Engineer: The target is a coenzyme Q-binding protein COQ10 START domain-containing protein from Gammaproteobacteria: MKVTRSVLVPYDAEEMFDVVNDVSSYPSFVPGCMDATVLESTPETMRATLMIKRAGVSLTLTTNNRLNRPSSIELGLVDGPFRYLSGQWRFEPLGDDGCRVALNLDFAASSLTALVIESMFGRMADEMVDAFVARAEHLYTDEN

The starting nanobody, numbered sequentially, is: EVQLVESGGGLVQAGGSLRLSCVASGITISDNSMAWYRQPPGNERDWVATIRPSGTYYADSVKGRFTVSRDNAKNTLYLQMNSLEPEDTATYYCWDAFDFIWGQGTLVTVSS

Modelled complex:
């Protein structure tokens, strides 16, 4: 299954990179993310375990991400209910104050319930782009 | 430095067998997530098999014919390919999910 999503936002590439790479905060704003445990975090690496639960379907996955701040985050699967999972976030500058945020994701579930897991995870991944945009608005334009 | 080097490709008749090797250096592969991919001529790179501490996984097109394994003492990933078909013709790559490293690839040609 492939997920391709792209949006234009009024936040620069560094701001959007930092929102997407703030994995420990995901349970507070990413729909379906119940827990996020950071295993390793360096300027070049983000390794984390996510627990995702949605519509009666749950999964746990561990990813290892290669970071090229502010331009890209590459996704690799360490473990989870997938035969494979790979992908990339890209943050392409648009002028001084904005960027294009793009997600490309390719995966296949490993169980007899593969269609259910793929449908749930595919919808969540698509919705994550909207969640990050909303999070950026909260962080960078919230006046409370 | 992390490096992956594939070998064992070549020309083989349909129905034959071939064993690919991927020798890793700069990392210990025993706890890693490793995979084999292949790129048929004129096509995109396709996933073939994965090995993780939790188990092994295969693309439907190779299941029952291919076996992924590793020898931790030799720091080497293997792909045993049996009952080869012309559709298996591709350049085969090993992949390391921890360091995002590809090997250089080894060409497998299956003649009918």
């Amino acid at each position: 299954m492939k997920v391709t999503r792209s949006v234009l936002v009024p936040y620069d590439a560094e701001e959007m990179f930092d929102v997407v790479n703030d994995v420990s905060s995901y349970p507070s704003f990413v729909p379906g993310c119940m827990d996020a445990t950071v295993l390793e975090s360096t300027p070049e690496t983000m390794r984390a375990t996510l627990m995702i639960k949605r519509a009666g379907v749950s999964l746990t996955l561990t990813t290892n991400n290669r970071l090229n701040r502010p331009s890209s985050i590459e996704l690799g699967l360490v473990d989870g209910p997938f035969r494979y999972l790979s992908g990339q976030w890209r943050f392409e500058p648009l002028g001084d104050d904005g960027c294009r945020v793009a997600l490309n994701l390719d995966f296949a579930a490993s169980s007899l319930t593969a269609l259910v897991i793929e449908s749930m995870f595919g919808r969540m991944a698509d919705e994550m782009v909207d969640a990050f945009v909303a999070r950026a608005e909260h962080l960078y334009t919230d006046e409370n | 430095e992390v490096q992956l080097v594939e070998s064992g490709g070549g020309l083989v008749q349909a129905g034959g067998s071939l064993r690919l090797s991927c020798v890793a250096s700069g990392i210990t592969i025993s706890d890693n997530s490793m995979a084999w991919y292949r790129q048929p001529p004129g096509n995109e790179r396709d996933w073939v098999a994965t090995i993780r501490p939790s188990g092994t996984y295969y693309a439907d097109s190779v299941k029952g014919r291919f076996t992924v394994s590793r020898d931790n003492a030799k720091n080497t990933l293997y792909l045993q390919m049996n009952s080869l078909e012309p559709e298996d013709t591709a350049t085969y790559y090993c992949w390391d999910a921890f360091d995002f490293i590809w090997g250089q690839g080894t060409l497998v040609t299956v003649s009918s």

Analyst: All structures and binding effects here are a model's predictions, plausible but unmeasured.

Engineer: Is the Arg52Asn/Ala97Tyr variant a stronger binder?

Analyst: Yes, it's predicted to be stronger, and becomes the incumbent. The starting design has no reliable pose. Now Tyr97 in CDR3 rests against the target's Gly76 and Leu77, while Asn52 in CDR2 grazes target residues 77 to 80 and Phe82. Either mutation could be responsible.

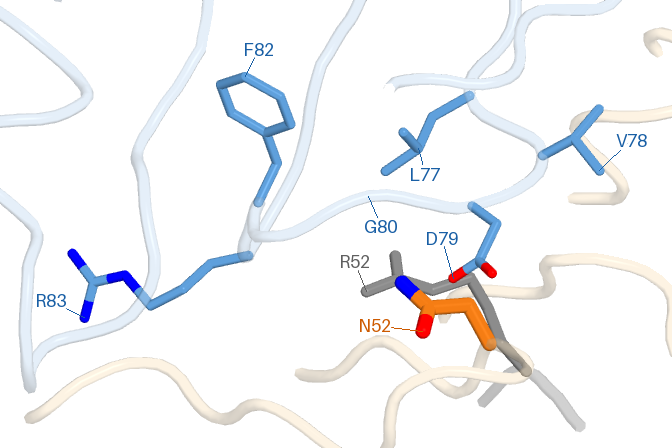
Arg52Asn near target Leu77, Asp79 and Phe82, with the old side chain gray, the new one orange and target residues blue. Dashes in these pictures mark polar contacts in a single prediction; some don't hold up in repeat predictions, and the text doesn't count them.

Engineer: What happens to binding if we go with Asn52Met/Tyr58Trp?

Analyst: Predicted binding improves greatly, and both mutations carry forward. Met52 settles against the target's Leu77 and Asp79, which asparagine only brushed. Trp58, also in CDR2, skims target Arg83 as tyrosine did. Better hydrophobic packing at 52 is plausible, but neither change is isolated.

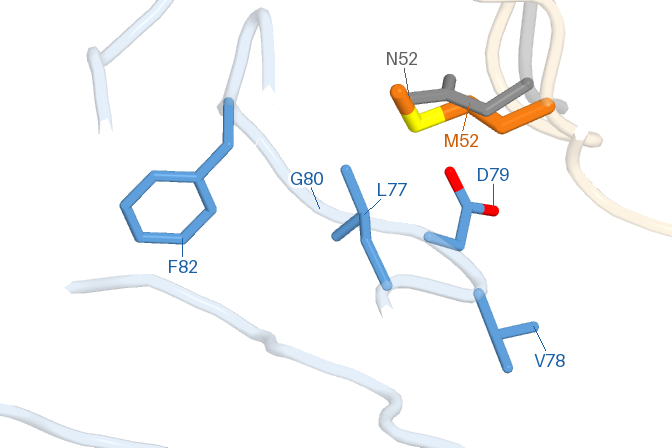
Asn52Met beside target Leu77 and Asp79.

Engineer: Is binding impaired by Phe98Tyr?

Analyst: No, it's predicted to be preserved, and the incumbent stays. This CDR3 ring still lies against target Arg47 and Val78, and its backbone still hydrogen-bonds to Asn64. Packing on Asn64 disappears, as does binder Ser33's bond to the target's Leu77 backbone, apparently at little cost.

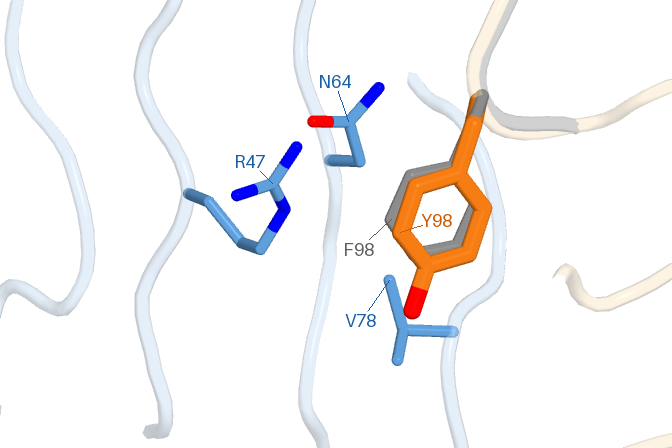
Phe98Tyr with target Arg47, Asn64 and Val78.

Engineer: Does Ser33Trp/Tyr97Asp bind less or more avidly than the incumbent?

Analyst: Far less avidly, the model predicts, with no credible pose. Ser33 in CDR1 sat against target Val78 and bonded to the Leu77 backbone, while Tyr97 covered Gly76 and Leu77. Tryptophan may crowd the strand, and aspartate may suit a nonpolar patch poorly; the effects can't be separated.

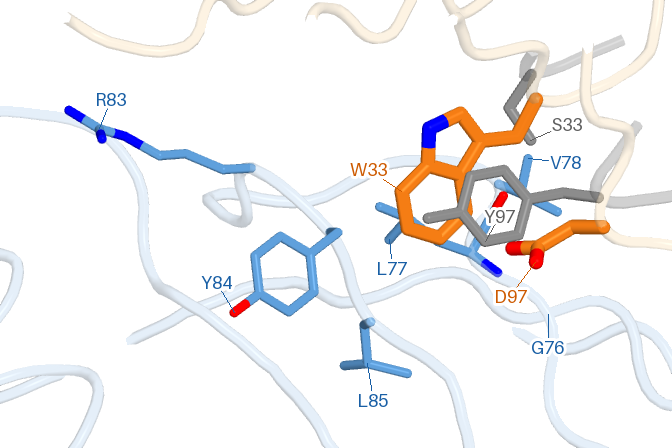
Ser33Trp/Tyr97Asp laid onto the earlier pose, near target Gly76, Leu77 and Val78.

Engineer: Does Ser54Asp sacrifice binding strength?

Analyst: Yes, a great deal of predicted strength, and the pose becomes uncertain. Ser54 in CDR2 hydrogen-bonds to target Asp79 through both backbone and side chain. Aspartate removes the donor hydroxyl and probably repels the neighboring acid.

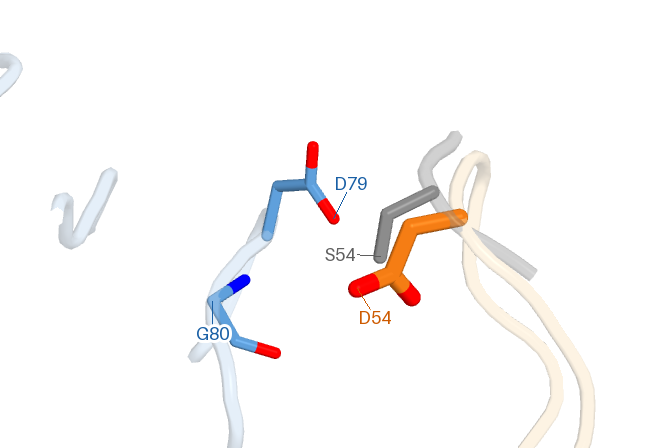
Ser54Asp beside target Asp79 and Gly80.

Engineer: Is it true that Ser54Ile/Phe98Trp would leave binding unaffected?

Analyst: No, computed binding drops sharply. Ile54 touches target Asp79 but loses both of serine's hydrogen bonds. Trp98 keeps the same target contacts as the tolerated tyrosine: Arg47, Val78 and the backbone bond to Asn64. That casts suspicion on position 54, though tryptophan's bulk could contribute.

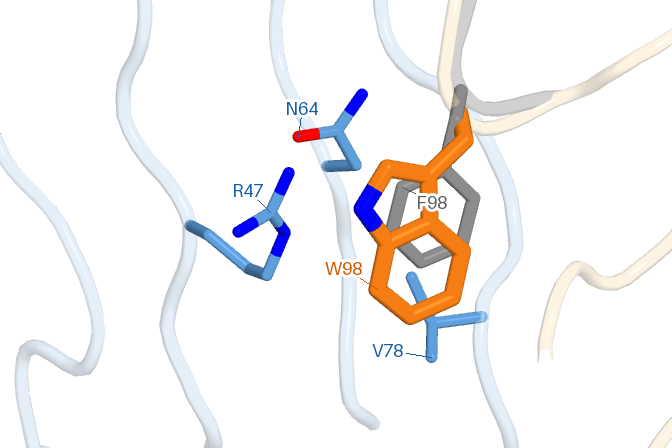
Phe98Trp with target Arg47, Asn64 and Val78.

Engineer: Is the Phe100Leu variant a stronger binder?

Analyst: No, it's predicted to be much weaker, without a dependable pose. Phe100 in CDR3 spans two target strands, Asn64 to Arg66 and Glu74 to Gly76. Leucine is hydrophobic too, but presumably lacks the broad, flat face to cover them.

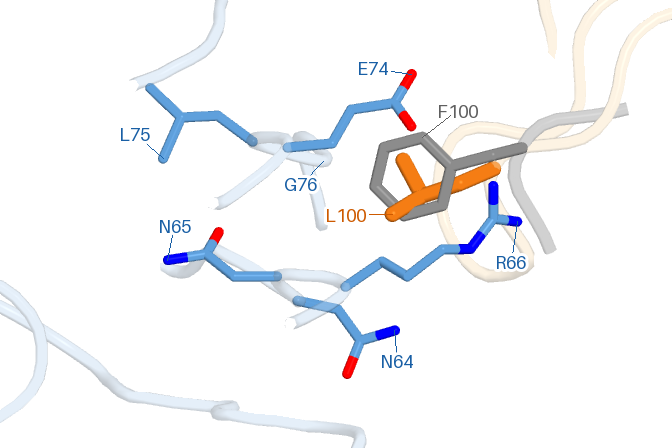
Phe100Leu against target Asn64 to Arg66 and Glu74 to Gly76.

Engineer: What happens to binding with Tyr57Arg?

Analyst: It improves in the model, making this the incumbent. Arg57 in CDR2 keeps tyrosine's packing on target Arg83 and Ser110 and adds a hydrogen bond to Ser110, perhaps thanks to its long, flexible reach. Binder Asp99 also gains a backbone bond to target Arg66, while Ser33's bond shifts from the Leu77 backbone to that of Val78.

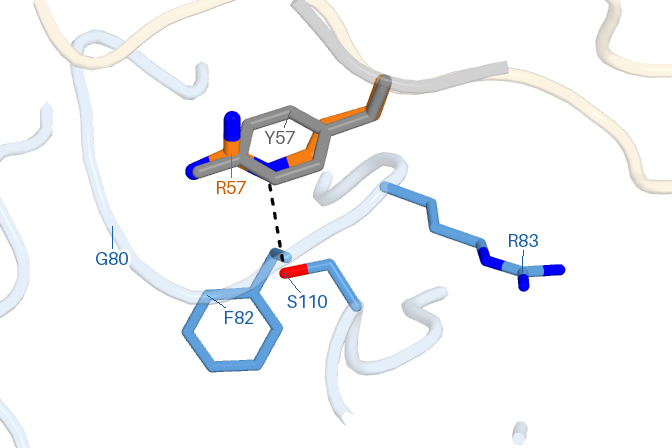
Tyr57Arg near target Arg83 and Ser110.

Engineer: Is binding impaired by Ser33Val?

Analyst: Yes, severely in the prediction, and no trustworthy pose remains. Serine nestles against target Val78 and bonds to its backbone. Valine has no hydroxyl and adds a branch, so both polarity and space may matter here.

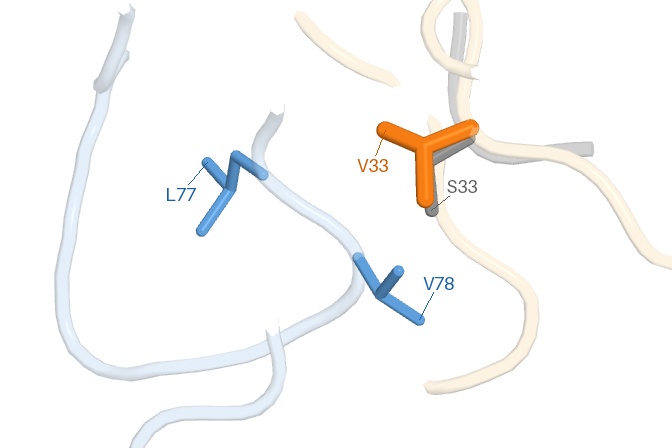
Ser33Val laid onto the earlier pose, beside target Leu77 and Val78.

Engineer: Does Tyr97Glu/Phe100Ala bind less or more avidly than the incumbent?

Analyst: It's expected to bind far less avidly, with no settled pose. The two rings covered the target from Glu74 to Leu77, plus Asn65 and Arg66. Removing both probably strips away much of CDR3's packing, though their shares are unknown.

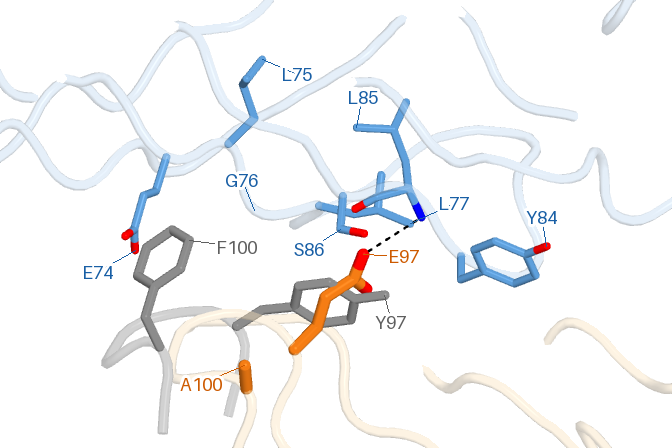
Tyr97Glu/Phe100Ala near target Glu74 to Leu77.

Engineer: Does Asp99Gly sacrifice binding strength?

Analyst: No, predicted strength is preserved, and the incumbent stands. This CDR3 position bonds to target Arg66 through its backbone, which glycine also supplies, so the side chain seems dispensable. Binder Phe98's backbone bond to target Asn64 goes without evident penalty.

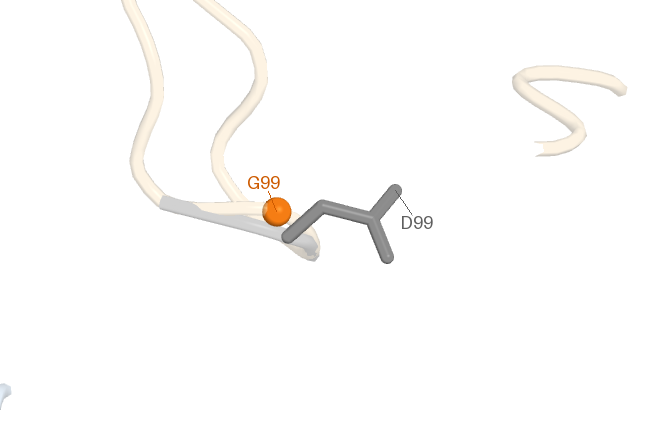
Asp99Gly, with no target residue close enough to be drawn.

Engineer: Would Tyr97Ala leave binding unaffected?

Analyst: No, predicted binding falls steeply. Alanine only grazes target Asn64, Gly76 and Leu77, losing tyrosine's close packing on the latter two. The binder's framework Trp47 loses its bond to the target's Arg83 backbone, and Asp99 its bond to Arg66. Tyr97 therefore appears to steady the wider interface.

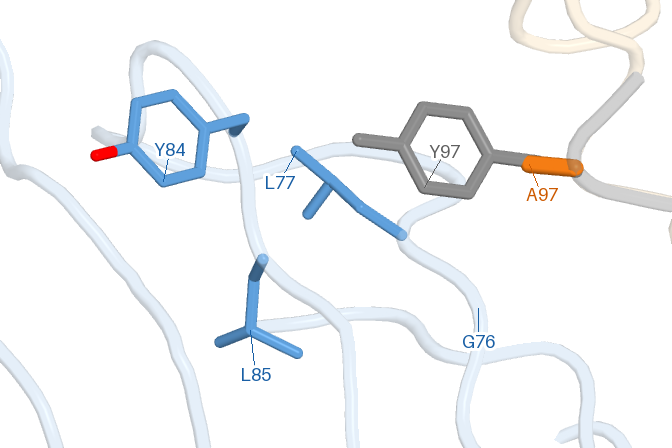
Tyr97Ala near target Gly76 and Leu77.

Engineer: Is the Met52Leu variant a stronger binder?

Analyst: No, it's modelled to bind about as well, so methionine stays. Leucine likewise sits against target Leu77 and Asp79, suggesting that a medium-sized hydrophobic side chain suffices.

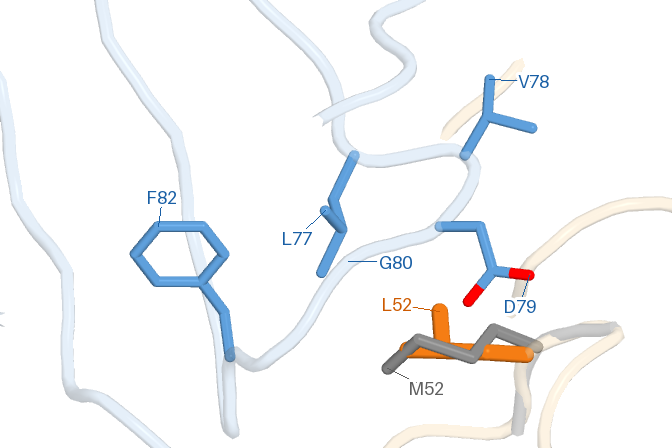
Met52Leu beside target Leu77 and Asp79.

Engineer: What happens to binding if we go with Phe100Arg?

Analyst: It gets much weaker in the prediction. Arginine abandons phenylalanine's two-strand patch and bonds to the target's Gly87 backbone instead. Binder Phe98 also loses its packing on target Arg47 and its bond to Asn64. One new polar contact apparently can't replace the ring.

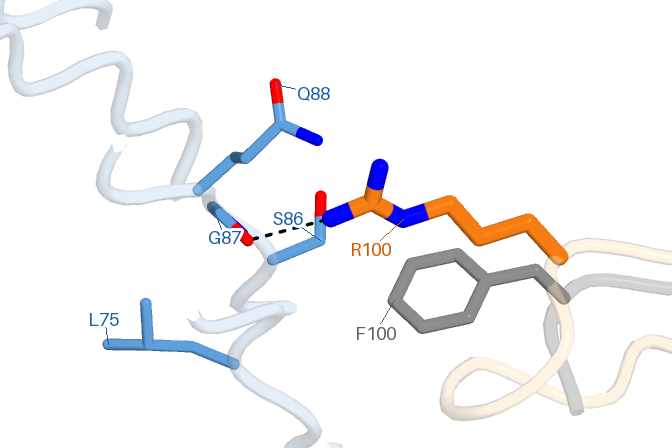
Phe100Arg near target Leu75 and Ser86 to Gln88, with the old binder laid onto the new pose.

Engineer: Is binding impaired by Ser33Ala/Tyr97Ser?

Analyst: Yes, computed binding is heavily impaired, and the pose is unresolved. The hydroxyl that bonded to target Val78 is gone, as is the ring over Gly76 and Leu77. Since shrinking Tyr97 alone is already costly, this says little about Ala33.

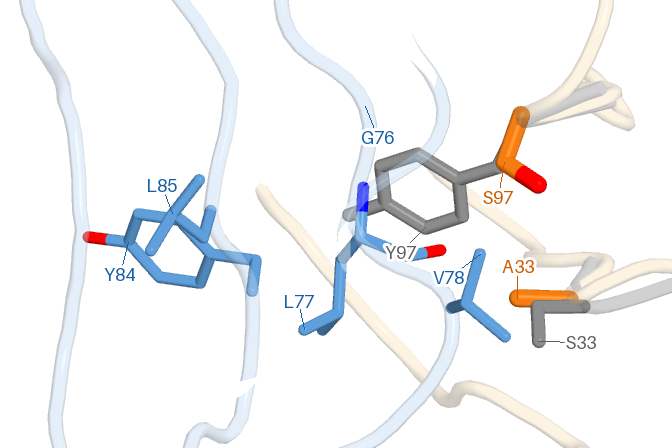
Ser33Ala/Tyr97Ser laid onto the earlier pose, near target Gly76, Leu77 and Val78.

Engineer: Does Tyr97Val bind less or more avidly than the incumbent?

Analyst: Far less avidly, by prediction. Valine still meets target Gly76 and Leu77, so local contacts don't fully explain the drop. As with alanine, binder Trp47 loses its bond to the target's Arg83 backbone, hinting that tyrosine's size helps seat the nanobody.

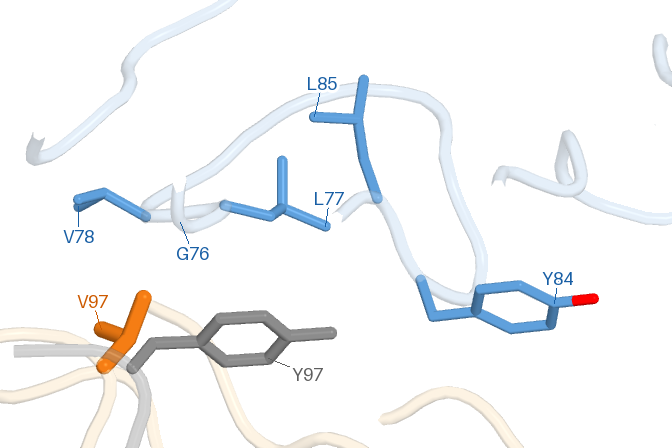
Tyr97Val near target Gly76 and Leu77.

Engineer: Which design is best overall?

Analyst: The one carrying Arg52Met/Tyr57Arg/Tyr58Trp/Ala97Tyr, which has a confident modelled interface and is predicted to bind far better than the start: EVQLVESGGGLVQAGGSLRLSCVASGITISDNSMAWYRQPPGNERDWVATIMPSGTRWADSVKGRFTVSRDNAKNTLYLQMNSLEPEDTATYYCWDYFDFIWGQGTLVTVSS

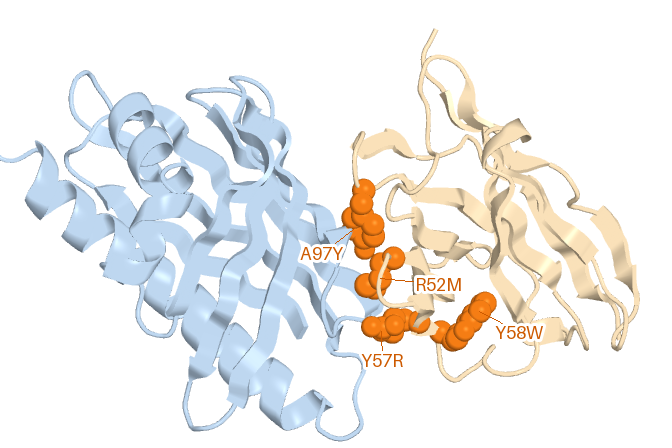
The final complex, with the target pale blue, the binder pale orange and side chains that differ from the start as orange spheres.

Engineer: What does this target want from a binder?

Analyst: The predictions favor aromatic rings in CDR3 against its strands: Tyr97 on target Gly76 and Leu77, Phe100 across Asn65, Arg66 and Glu74 to Gly76, and phenylalanine or tyrosine at 98 on Arg47 and Val78. Position 99 seems to need only its backbone.

They also favor small hydroxyl side chains, Ser33 by target Val78 and Ser54 by Asp79, along with methionine or leucine at 52 and arginine at 57 reaching target Ser110. The binder's Trp47 and Thr50 bond to the target's Arg83 backbone, its Asp60 forms a salt bridge with that arginine, and its Pro53 rests on Asp79, though none of these is varied.

The changes to avoid, on these predictions, are smaller or charged replacements for the rings at 97 and 100, extra bulk at 33, and an acid at 54 facing the target's Asp79.